# Interface edits in an antibody Fv modelled against TnpV

The starting design was an antibody Fv modelled against a mostly helical surface of the bacterial protein TnpV.

Target sequence: MELTYTKVGDYYIPDLALDDDTEYKIGVYGRMREKFLKEHHPGVYNRMVLFGELWKHLAEIDAACHERIDFLISVMAKQEGVTESSKASNQMEWVGRMNNIRNRAEEIVLRELVYT

Starting design: VH: EVQLVESGGGLVQPGGSLRLSCAASGFTISSYNMNWVRQAPGKGLEWVGEIKPELLLGTTHYAESVKGRFTISRDDSKNSLYLQMNSLKTEDTAVYYCARGGIVLRSDLDTGQLLGPWGQGTTVTVSS VL: DIVMTQTPLSLSVTPGQPASISCKSSQSSGDDDIYILVNWVLQKPGQSPQRLIYENSFRSSGVPDRFSGSGSGTDFTLKISRVEAEDVGVYYCMQHVDGYTFGQGTKLEIK

Here is the predicted structure of the unmutated complex.
Amino acid sequence: MELTYTKVGDYYIPDLALDDDTEYKIGVYGRMREKFLKEHHPGVYNRMVLFGELWKHLAEIDAACHERIDFLISVMAKQEGVTESSKASNQMEWVGRMNNIRNRAEEIVLRELVYT
Amino acid sequence: EVQLVESGGGLVQPGGSLRLSCAASGFTISSYNMNWVRQAPGKGLEWVGEIKPELLLGTTHYAESVKGRFTISRDDSKNSLYLQMNSLKTEDTAVYYCARGGIVLRSDLDTGQLLGPWGQGTTVTVSS
Amino acid sequence: DIVMTQTPLSLSVTPGQPASISCKSSQSSGDDDIYILVNWVLQKPGQSPQRLIYENSFRSSGVPDRFSGSGSGTDFTLKISRVEAEDVGVYYCMQHVDGYTFGQGTKLEIK
Repeated sequence: MELTYTKVGDYYIPDLALDDDTEYKIGVYGRMREKFLKEHHPGVYNRMVLFGELWKHLAEIDAACHERIDFLISVMAKQEGVTESSKASNQMEWVGRMNNIRNRAEEIVLRELVYT
Repeated sequence: EVQLVESGGGLVQPGGSLRLSCAASGFTISSYNMNWVRQAPGKGLEWVGEIKPELLLGTTHYAESVKGRFTISRDDSKNSLYLQMNSLKTEDTAVYYCARGGIVLRSDLDTGQLLGPWGQGTTVTVSS
Repeated sequence: DIVMTQTPLSLSVTPGQPASISCKSSQSSGDDDIYILVNWVLQKPGQSPQRLIYENSFRSSGVPDRFSGSGSGTDFTLKISRVEAEDVGVYYCMQHVDGYTFGQGTKLEIK
């Protein structure tokens, strides 16, 4: 098996479009993106499959979703007063508020990067 | 130095067509949402439309006032953004700016809002 | 169509005094489970617009810390803690959820 890497900014991302038998995993947002493209943009989807571009696209979308979600969580937590201090005061409430923030952030990001 | 330069503005009669160009330098537009915004004389800013990067399929969105008449395109190999304006009306008279939106590959991503930089604008006058 | 309404439309401020600009959206985020994100831009006299605040509260690079943004739901605010002469111009809010609209602008002047 041959593994190659693409440099993106200051870090390396494995090239996932190899011609060997290795199956590369795509995260949950990449899988959602694939389903969306198949259902709503089949011409684009088929071209990406034909030219071997799909795997890279799905991996890039998945990575962008994770980065964007983490950013929005930090924004929402700050704006809503969910801090390390509030965690120390009431950890059960903090967990519940962070889960709610994460769910809202995820919905924003899916609309922005996955279902577009 | 990051720079956006619009060109192609001019005087045109109602019903005419015009194509605007925006040349970017100091950065590559390929990872950015790119936008057109206009400002009629003595008026506020009005968003015209956006085009997403190739990562997001180059998808375009338009203000209702221009939908069906204006087409945004990009040529990442020429580092350029375009606005094709058809069926022009007198209310399309404005200074047209191109503006860089958010980058999609970093943790400081924006959702396609106008982040700047902005160009200096090119003037379109639609008059009979 | 979403309408962004700014108040006041004009503001005259003594240097060193605070200023506050309100931006209200016609669409409630609570009803639609939509988290509204607002940007603020400044157009100084004779210049192209420049970015101030993105995603409700984050200052763009090079923006002084006397500028701050806040808000949620339908109500958003830009504050300037101490107005300076270079702050004159027209301030716009912009929503970017389901379409893009600018507010009408708020003209800030020094008196």

Residues are numbered sequentially along each chain, and heavy and light denote the binder's chains. In CDR-H2, heavy L55 rested against target E60 and I61, heavy L56 against target L113 and T116, and heavy L57 against target H41. Target R68 formed a backbone hydrogen bond with heavy L109 and a salt bridge with light E55. Light Y35 lay against target M76 and I108, light F58 covered target F71 and V75, and light S57 hydrogen-bonded to target Q79.

Every structure and binding outcome here came from computation, not measurement. Each variant was compared with the working design, the best up to that point.

## 1. Heavy L56→W and heavy L109→H

With heavy L56→W and L109→H, affinity was predicted to fall. The variant could not be placed reliably, leaving the fate of both leucines' contacts unknown. Tryptophan may have been too bulky beside target L113 and T116, but neither edit was tested alone.

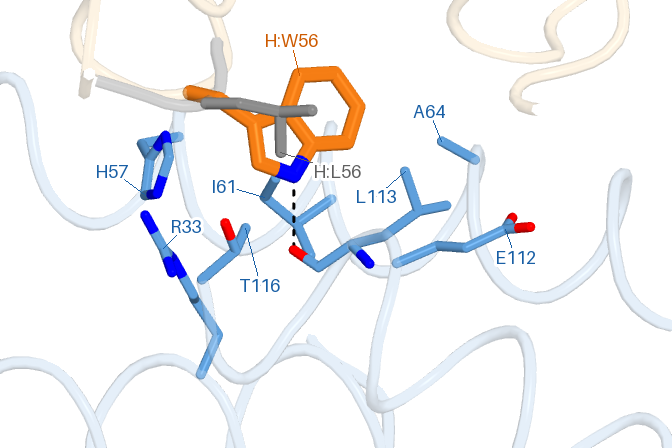
Heavy L56→W near target I61, L113 and T116, with the old side chain gray, the new one orange and target residues blue. Each close-up shows one of several predicted models, with close polar atoms joined by dashes; some don't hold up in repeat predictions, and the text doesn't count them.

## 2. Heavy L109→N

Heavy L109→N left predicted affinity about unchanged and was not kept. The asparagine lost leucine's hold on target R68, while light N56 came against target Q79. That CDR-H3 contact therefore seemed dispensable or easily offset.

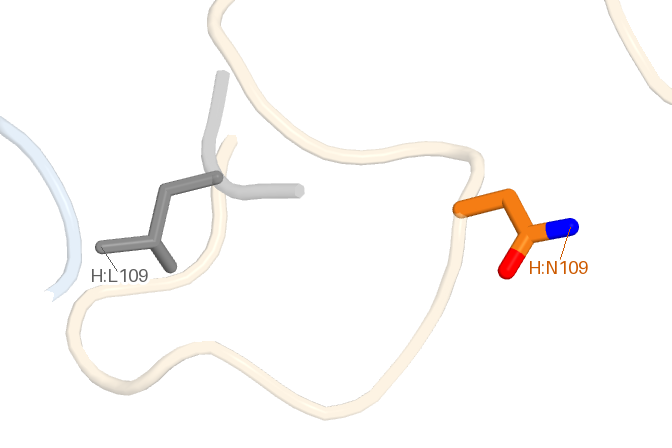
Heavy L109→N, with the old binder laid onto the new pose and no target residue near enough to draw.

## 3. Heavy L57→E and light L37→V

Together, heavy L57→E and light L37→V were predicted to be highly detrimental to binding. Heavy L57 had leaned on target H41 and light L37 had grazed target L72, but the variant gave no dependable structure. Burying a charge or shortening a nonpolar side chain could each have been costly.

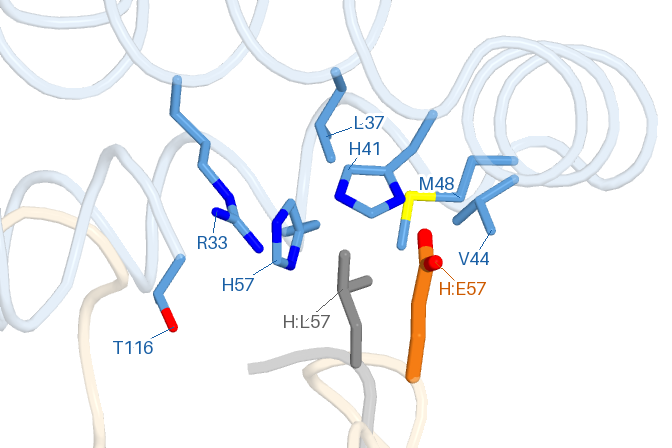
Heavy L57→E near target H41, V44 and M48, with the variant laid onto the earlier pose.

## 4. Heavy T111→Y and light D33→R

Heavy T111→Y with light D33→R amounted to a neutral change in the model, and neither was kept. The tyrosine reached target R68, where threonine had had no stable partner. Light 33 only skimmed target E107 with either charge, which may explain why the reversal brought no evident benefit.

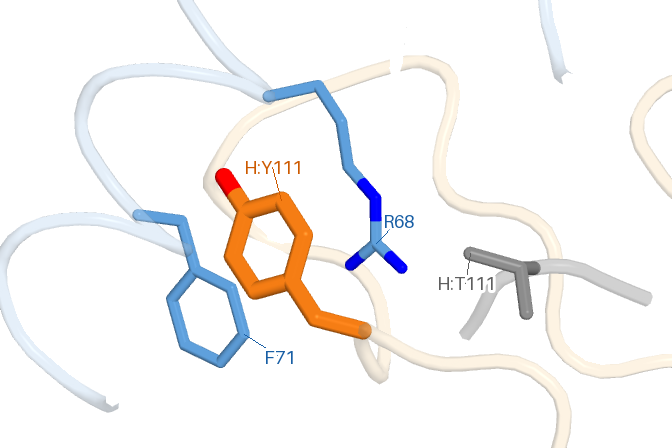
Heavy T111→Y near target R68 and F71, with the old binder laid onto the new pose.

## 5. Heavy L56→W and heavy T111→H

The variant with heavy L56→W and T111→H had a looser predicted grip. No trustworthy pose emerged. Heavy T111 had made no lasting contact, and tryptophan had now featured in two setbacks, so suspicion fell on replacing the leucine beside target L113 and T116.

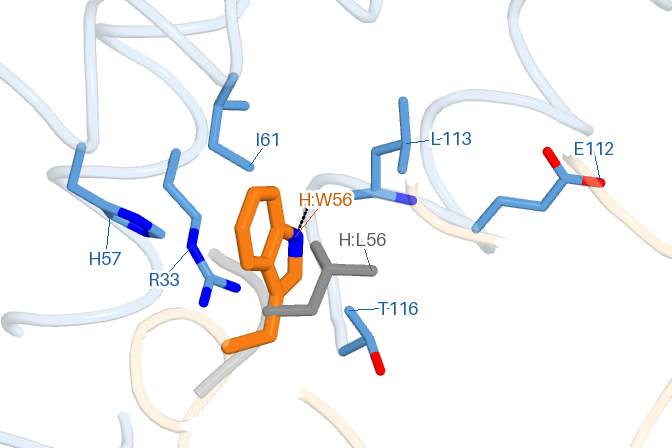
Heavy L56→W near target E112, L113 and T116.

## 6. Heavy L56→V

When the binder carried heavy L56→V alone, computed affinity fell sharply, and the complex could not be modelled with confidence. Valine is nonpolar but shorter than leucine and branched nearer the backbone. Taken with the tryptophan variants, this suggested that the site at target L113 and T116 needed leucine's shape as well as its hydrophobicity.

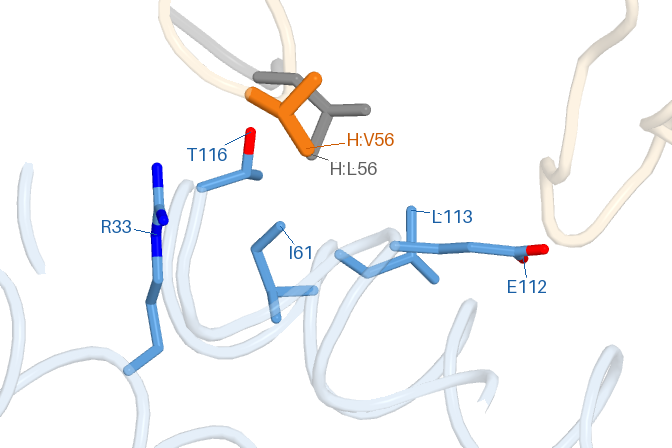
Heavy L56→V near target I61, L113 and T116.

## 7. Heavy P53→S

Heavy P53→S raised predicted affinity and entered the working design. Neither residue engaged the target steadily, but nearby heavy L57 gained contact with target H57. Removing proline's backbone constraint may have let CDR-H2 seat its leucines better.

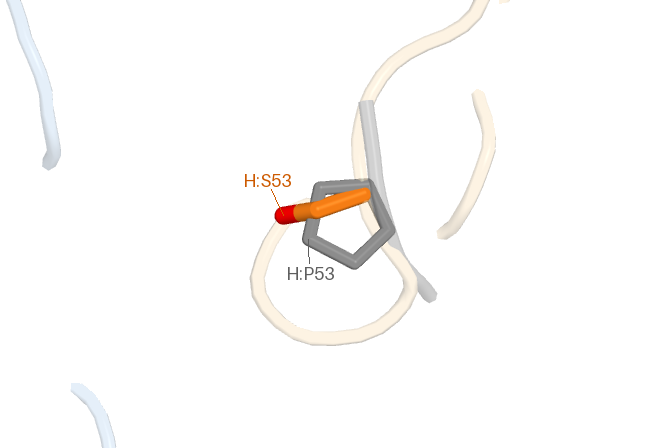
Heavy P53→S, with no target residue near enough to draw.

## 8. Heavy R106→I

Heavy R106→I was predicted to be neutral for binding and was set aside. A salt bridge with target E67 gave way to nonpolar contact with the same residue. The charge pair apparently contributed little net benefit, as is common where water competes for both partners.

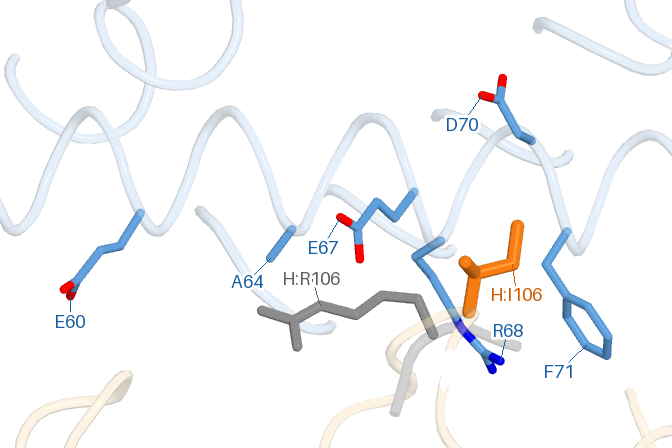
Heavy R106→I near target A64, E67 and R68.

## 9. Light L37→Q

The computed result for light L37→Q was a neutral change, so leucine stayed. Leucine had rested on target I108, whereas glutamine merely brushed target R111. This CDR-L1 position seemed able to tolerate a polar side chain.

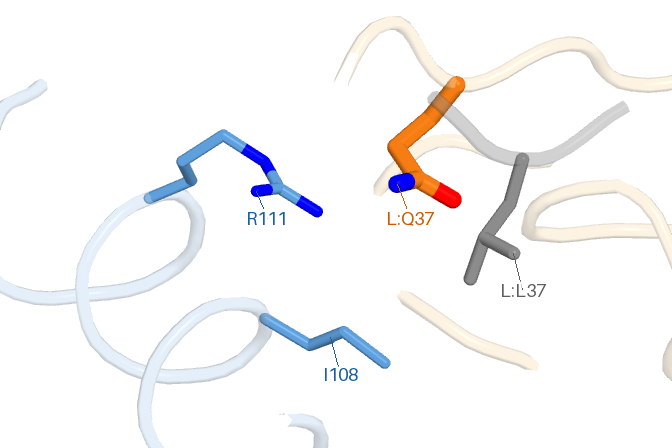
Light L37→Q near target I108 and R111.

## 10. Light L37→I

The light L37→I variant had a tighter modelled grip and became the working design. Isoleucine kept the contact with target I108. Target Q79 gained a hydrogen bond with light Y35 and a backbone hydrogen bond with light E55, while heavy L109 left target F71. The benefit may thus have come from the surrounding loops resettling.

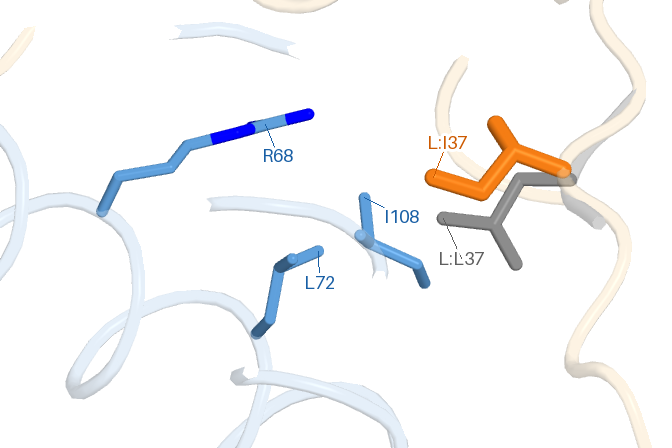
Light L37→I near target R68, L72 and I108, with the old binder laid onto the new pose.

## 11. Heavy K52→P and light F58→L

With heavy K52→P and light F58→L, affinity was expected to drop steeply. The lysine had only grazed target T116, and the phenylalanine had covered target V75. No reliable pose showed what replaced these contacts. Proline could have distorted CDR-H2, although this pair alone could not assign the blame.

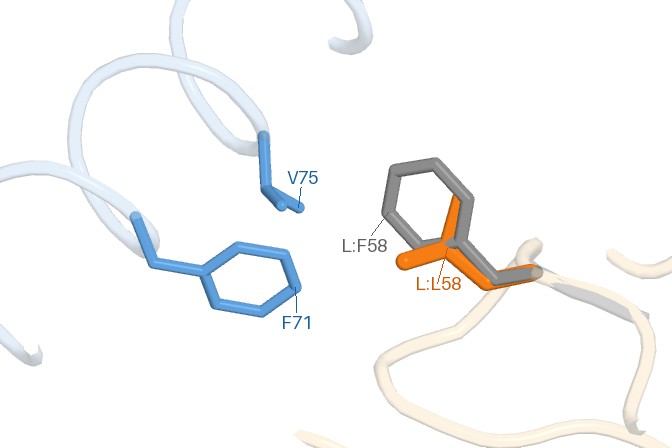
Light F58→L near target F71 and V75, with the variant laid onto the earlier pose.

## 12. Heavy I103→E

Heavy I103→E lowered predicted affinity. Isoleucine had lain against target E112 and L113, but glutamate found no stable partner, and light E55 and S57 lost their hydrogen bonds to target Q79. Repulsion from target E112 and the loss of nonpolar contact were plausible causes.

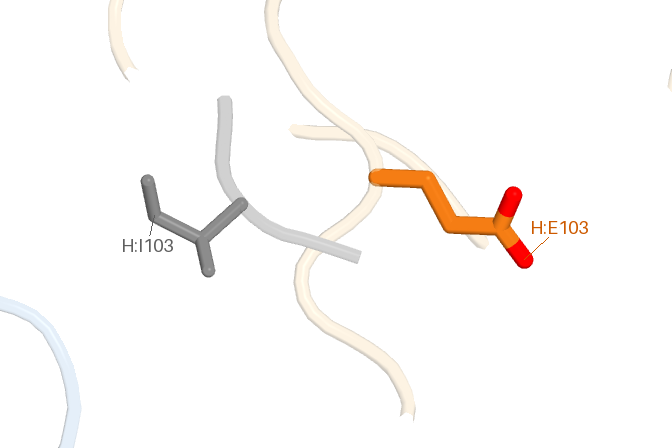
Heavy I103→E, with the old binder laid onto the new pose and no target residue near enough to draw.

## 13. Heavy L55→W and light Y35→R

Heavy L55→W combined with light Y35→R was predicted to harm binding greatly. Tryptophan kept target I61 but exchanged target E60 for A64 and L113. Arginine gave up tyrosine's contacts with target M76, Q79, R104 and I108 for a salt bridge with target E107 and backbone hydrogen bonds to E107 and R111.

The binder shifted, bringing heavy L57 against target V44 and breaking hydrogen bonds from heavy Q113 to target E112 and from light E55 and S57 to target Q79. The new contacts apparently could not repay those losses.

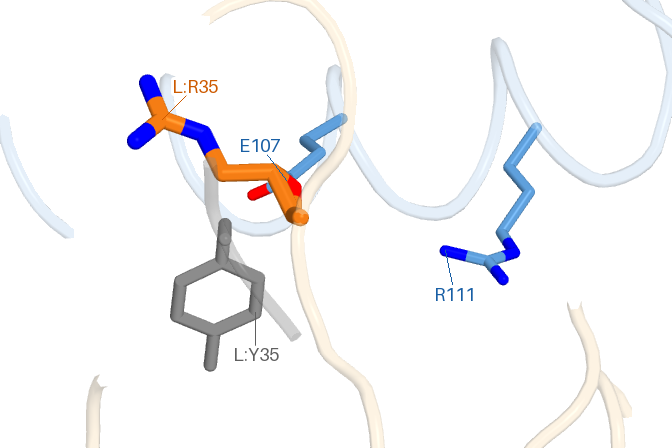
Light Y35→R near target E107 and R111, with the old binder laid onto the new pose.

## 14. Light I37→L and light F58→L

Light I37→L with light F58→L was a predicted improvement, and both were carried forward. In a shifted pose, light L37 reached target L72 as well as I108, and light L58 reached target F71 as well as V75. Light Y35 traded its hydrogen bond to target Q79 for a backbone one to target R111. Light S57 settled against target Q79, and light V97 against target R111.

With light L37 restored, this design differed from variant 7 only by light F58→L, which pointed to that edit as the useful one. It also made heavy K52→P the likelier culprit in variant 11.

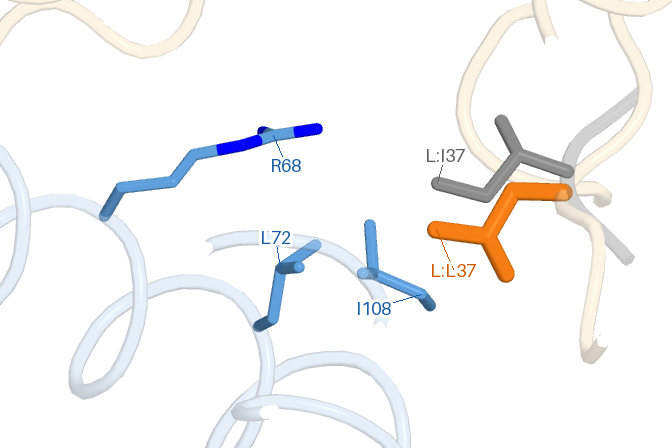
Light I37→L near target R68, L72 and I108.

## 15. Heavy L109→E and light E55→R

The variant with heavy L109→E and light E55→R had a far looser predicted grip. Light E55 had paired with target R68 and made a backbone hydrogen bond to target Q79. Arginine reached target L72 and E112 but placed a positive charge beside target R68, a likely penalty even though heavy D110 now paired with that residue. Light L37, S57 and V97 lost their respective packing against target L72, Q79 and R111. Heavy 109 went from no stable contact to skimming target F71, and its share of the loss was unresolved.

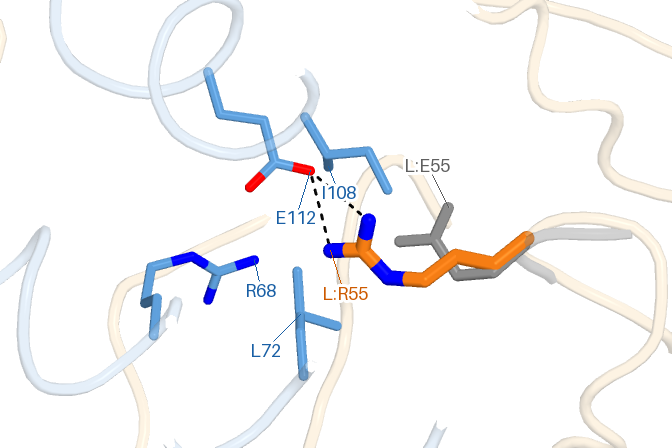
Light E55→R near target R68, L72 and E112, with the old binder laid onto the new pose.

## 16. Heavy L55→I

With heavy L55→I, predicted affinity held about steady, and leucine was retained. Isoleucine stayed against target E60, lost target I61 and gained a backbone hydrogen bond to target H57, seemingly an even trade.

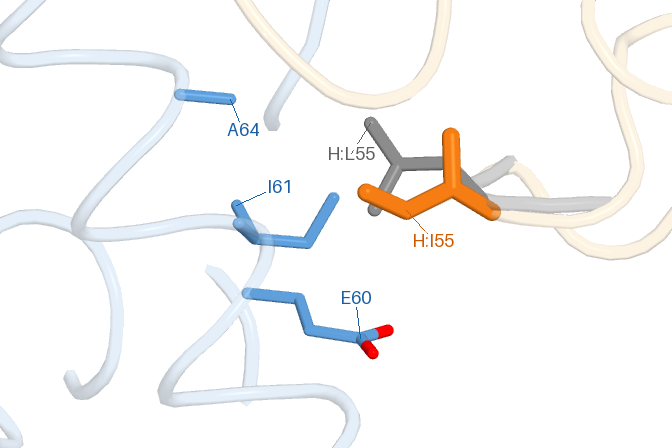
Heavy L55→I near target E60, I61 and A64.

## The final design and what the target favored

Variant 14 was the best overall and was predicted to bind far better than the start, from which it differed by heavy P53→S and light F58→L.

Final design: VH: EVQLVESGGGLVQPGGSLRLSCAASGFTISSYNMNWVRQAPGKGLEWVGEIKSELLLGTTHYAESVKGRFTISRDDSKNSLYLQMNSLKTEDTAVYYCARGGIVLRSDLDTGQLLGPWGQGTTVTVSS VL: DIVMTQTPLSLSVTPGQPASISCKSSQSSGDDDIYILVNWVLQKPGQSPQRLIYENSLRSSGVPDRFSGSGSGTDFTLKISRVEAEDVGVYYCMQHVDGYTFGQGTKLEIK

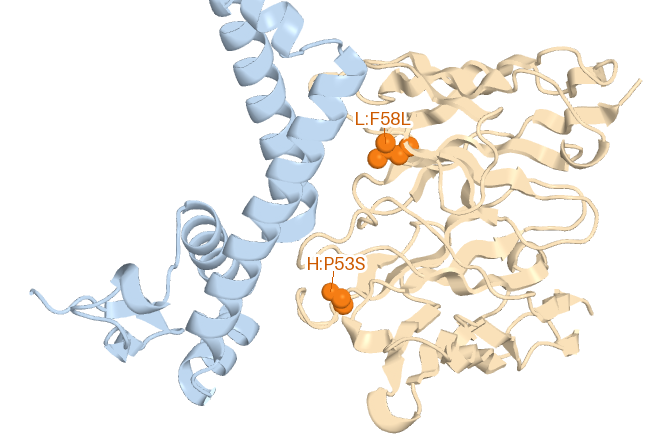
The final complex, with the target pale blue, the binder pale orange and side chains that differ from the start as orange spheres.

The predictions favored medium-sized nonpolar side chains against the target's helices. Heavy L55, L56 and L57 covered target M48, H57, E60, I61, L113 and T116, with leucine preferred at heavy 56 and isoleucine tolerated at heavy 55. Light L58 suited target F71 and V75, while light L37 and Y35 shared target I108. Polar contacts framed these patches: acidic light E55 at target R68, light S57 at target Q79 and heavy Q113 at target E112. Heavy 106, 109 and 111 and light 33 each accepted a substitution with little effect.

The predictions disfavored valine at heavy 56 and an acid at heavy 103, and preferred serine to proline at heavy 53. Paired edits argued, less certainly, against proline at heavy 52, tryptophan at heavy 55 or 56, an acid at heavy 57, valine at light 37 and arginine at light 35 or 55.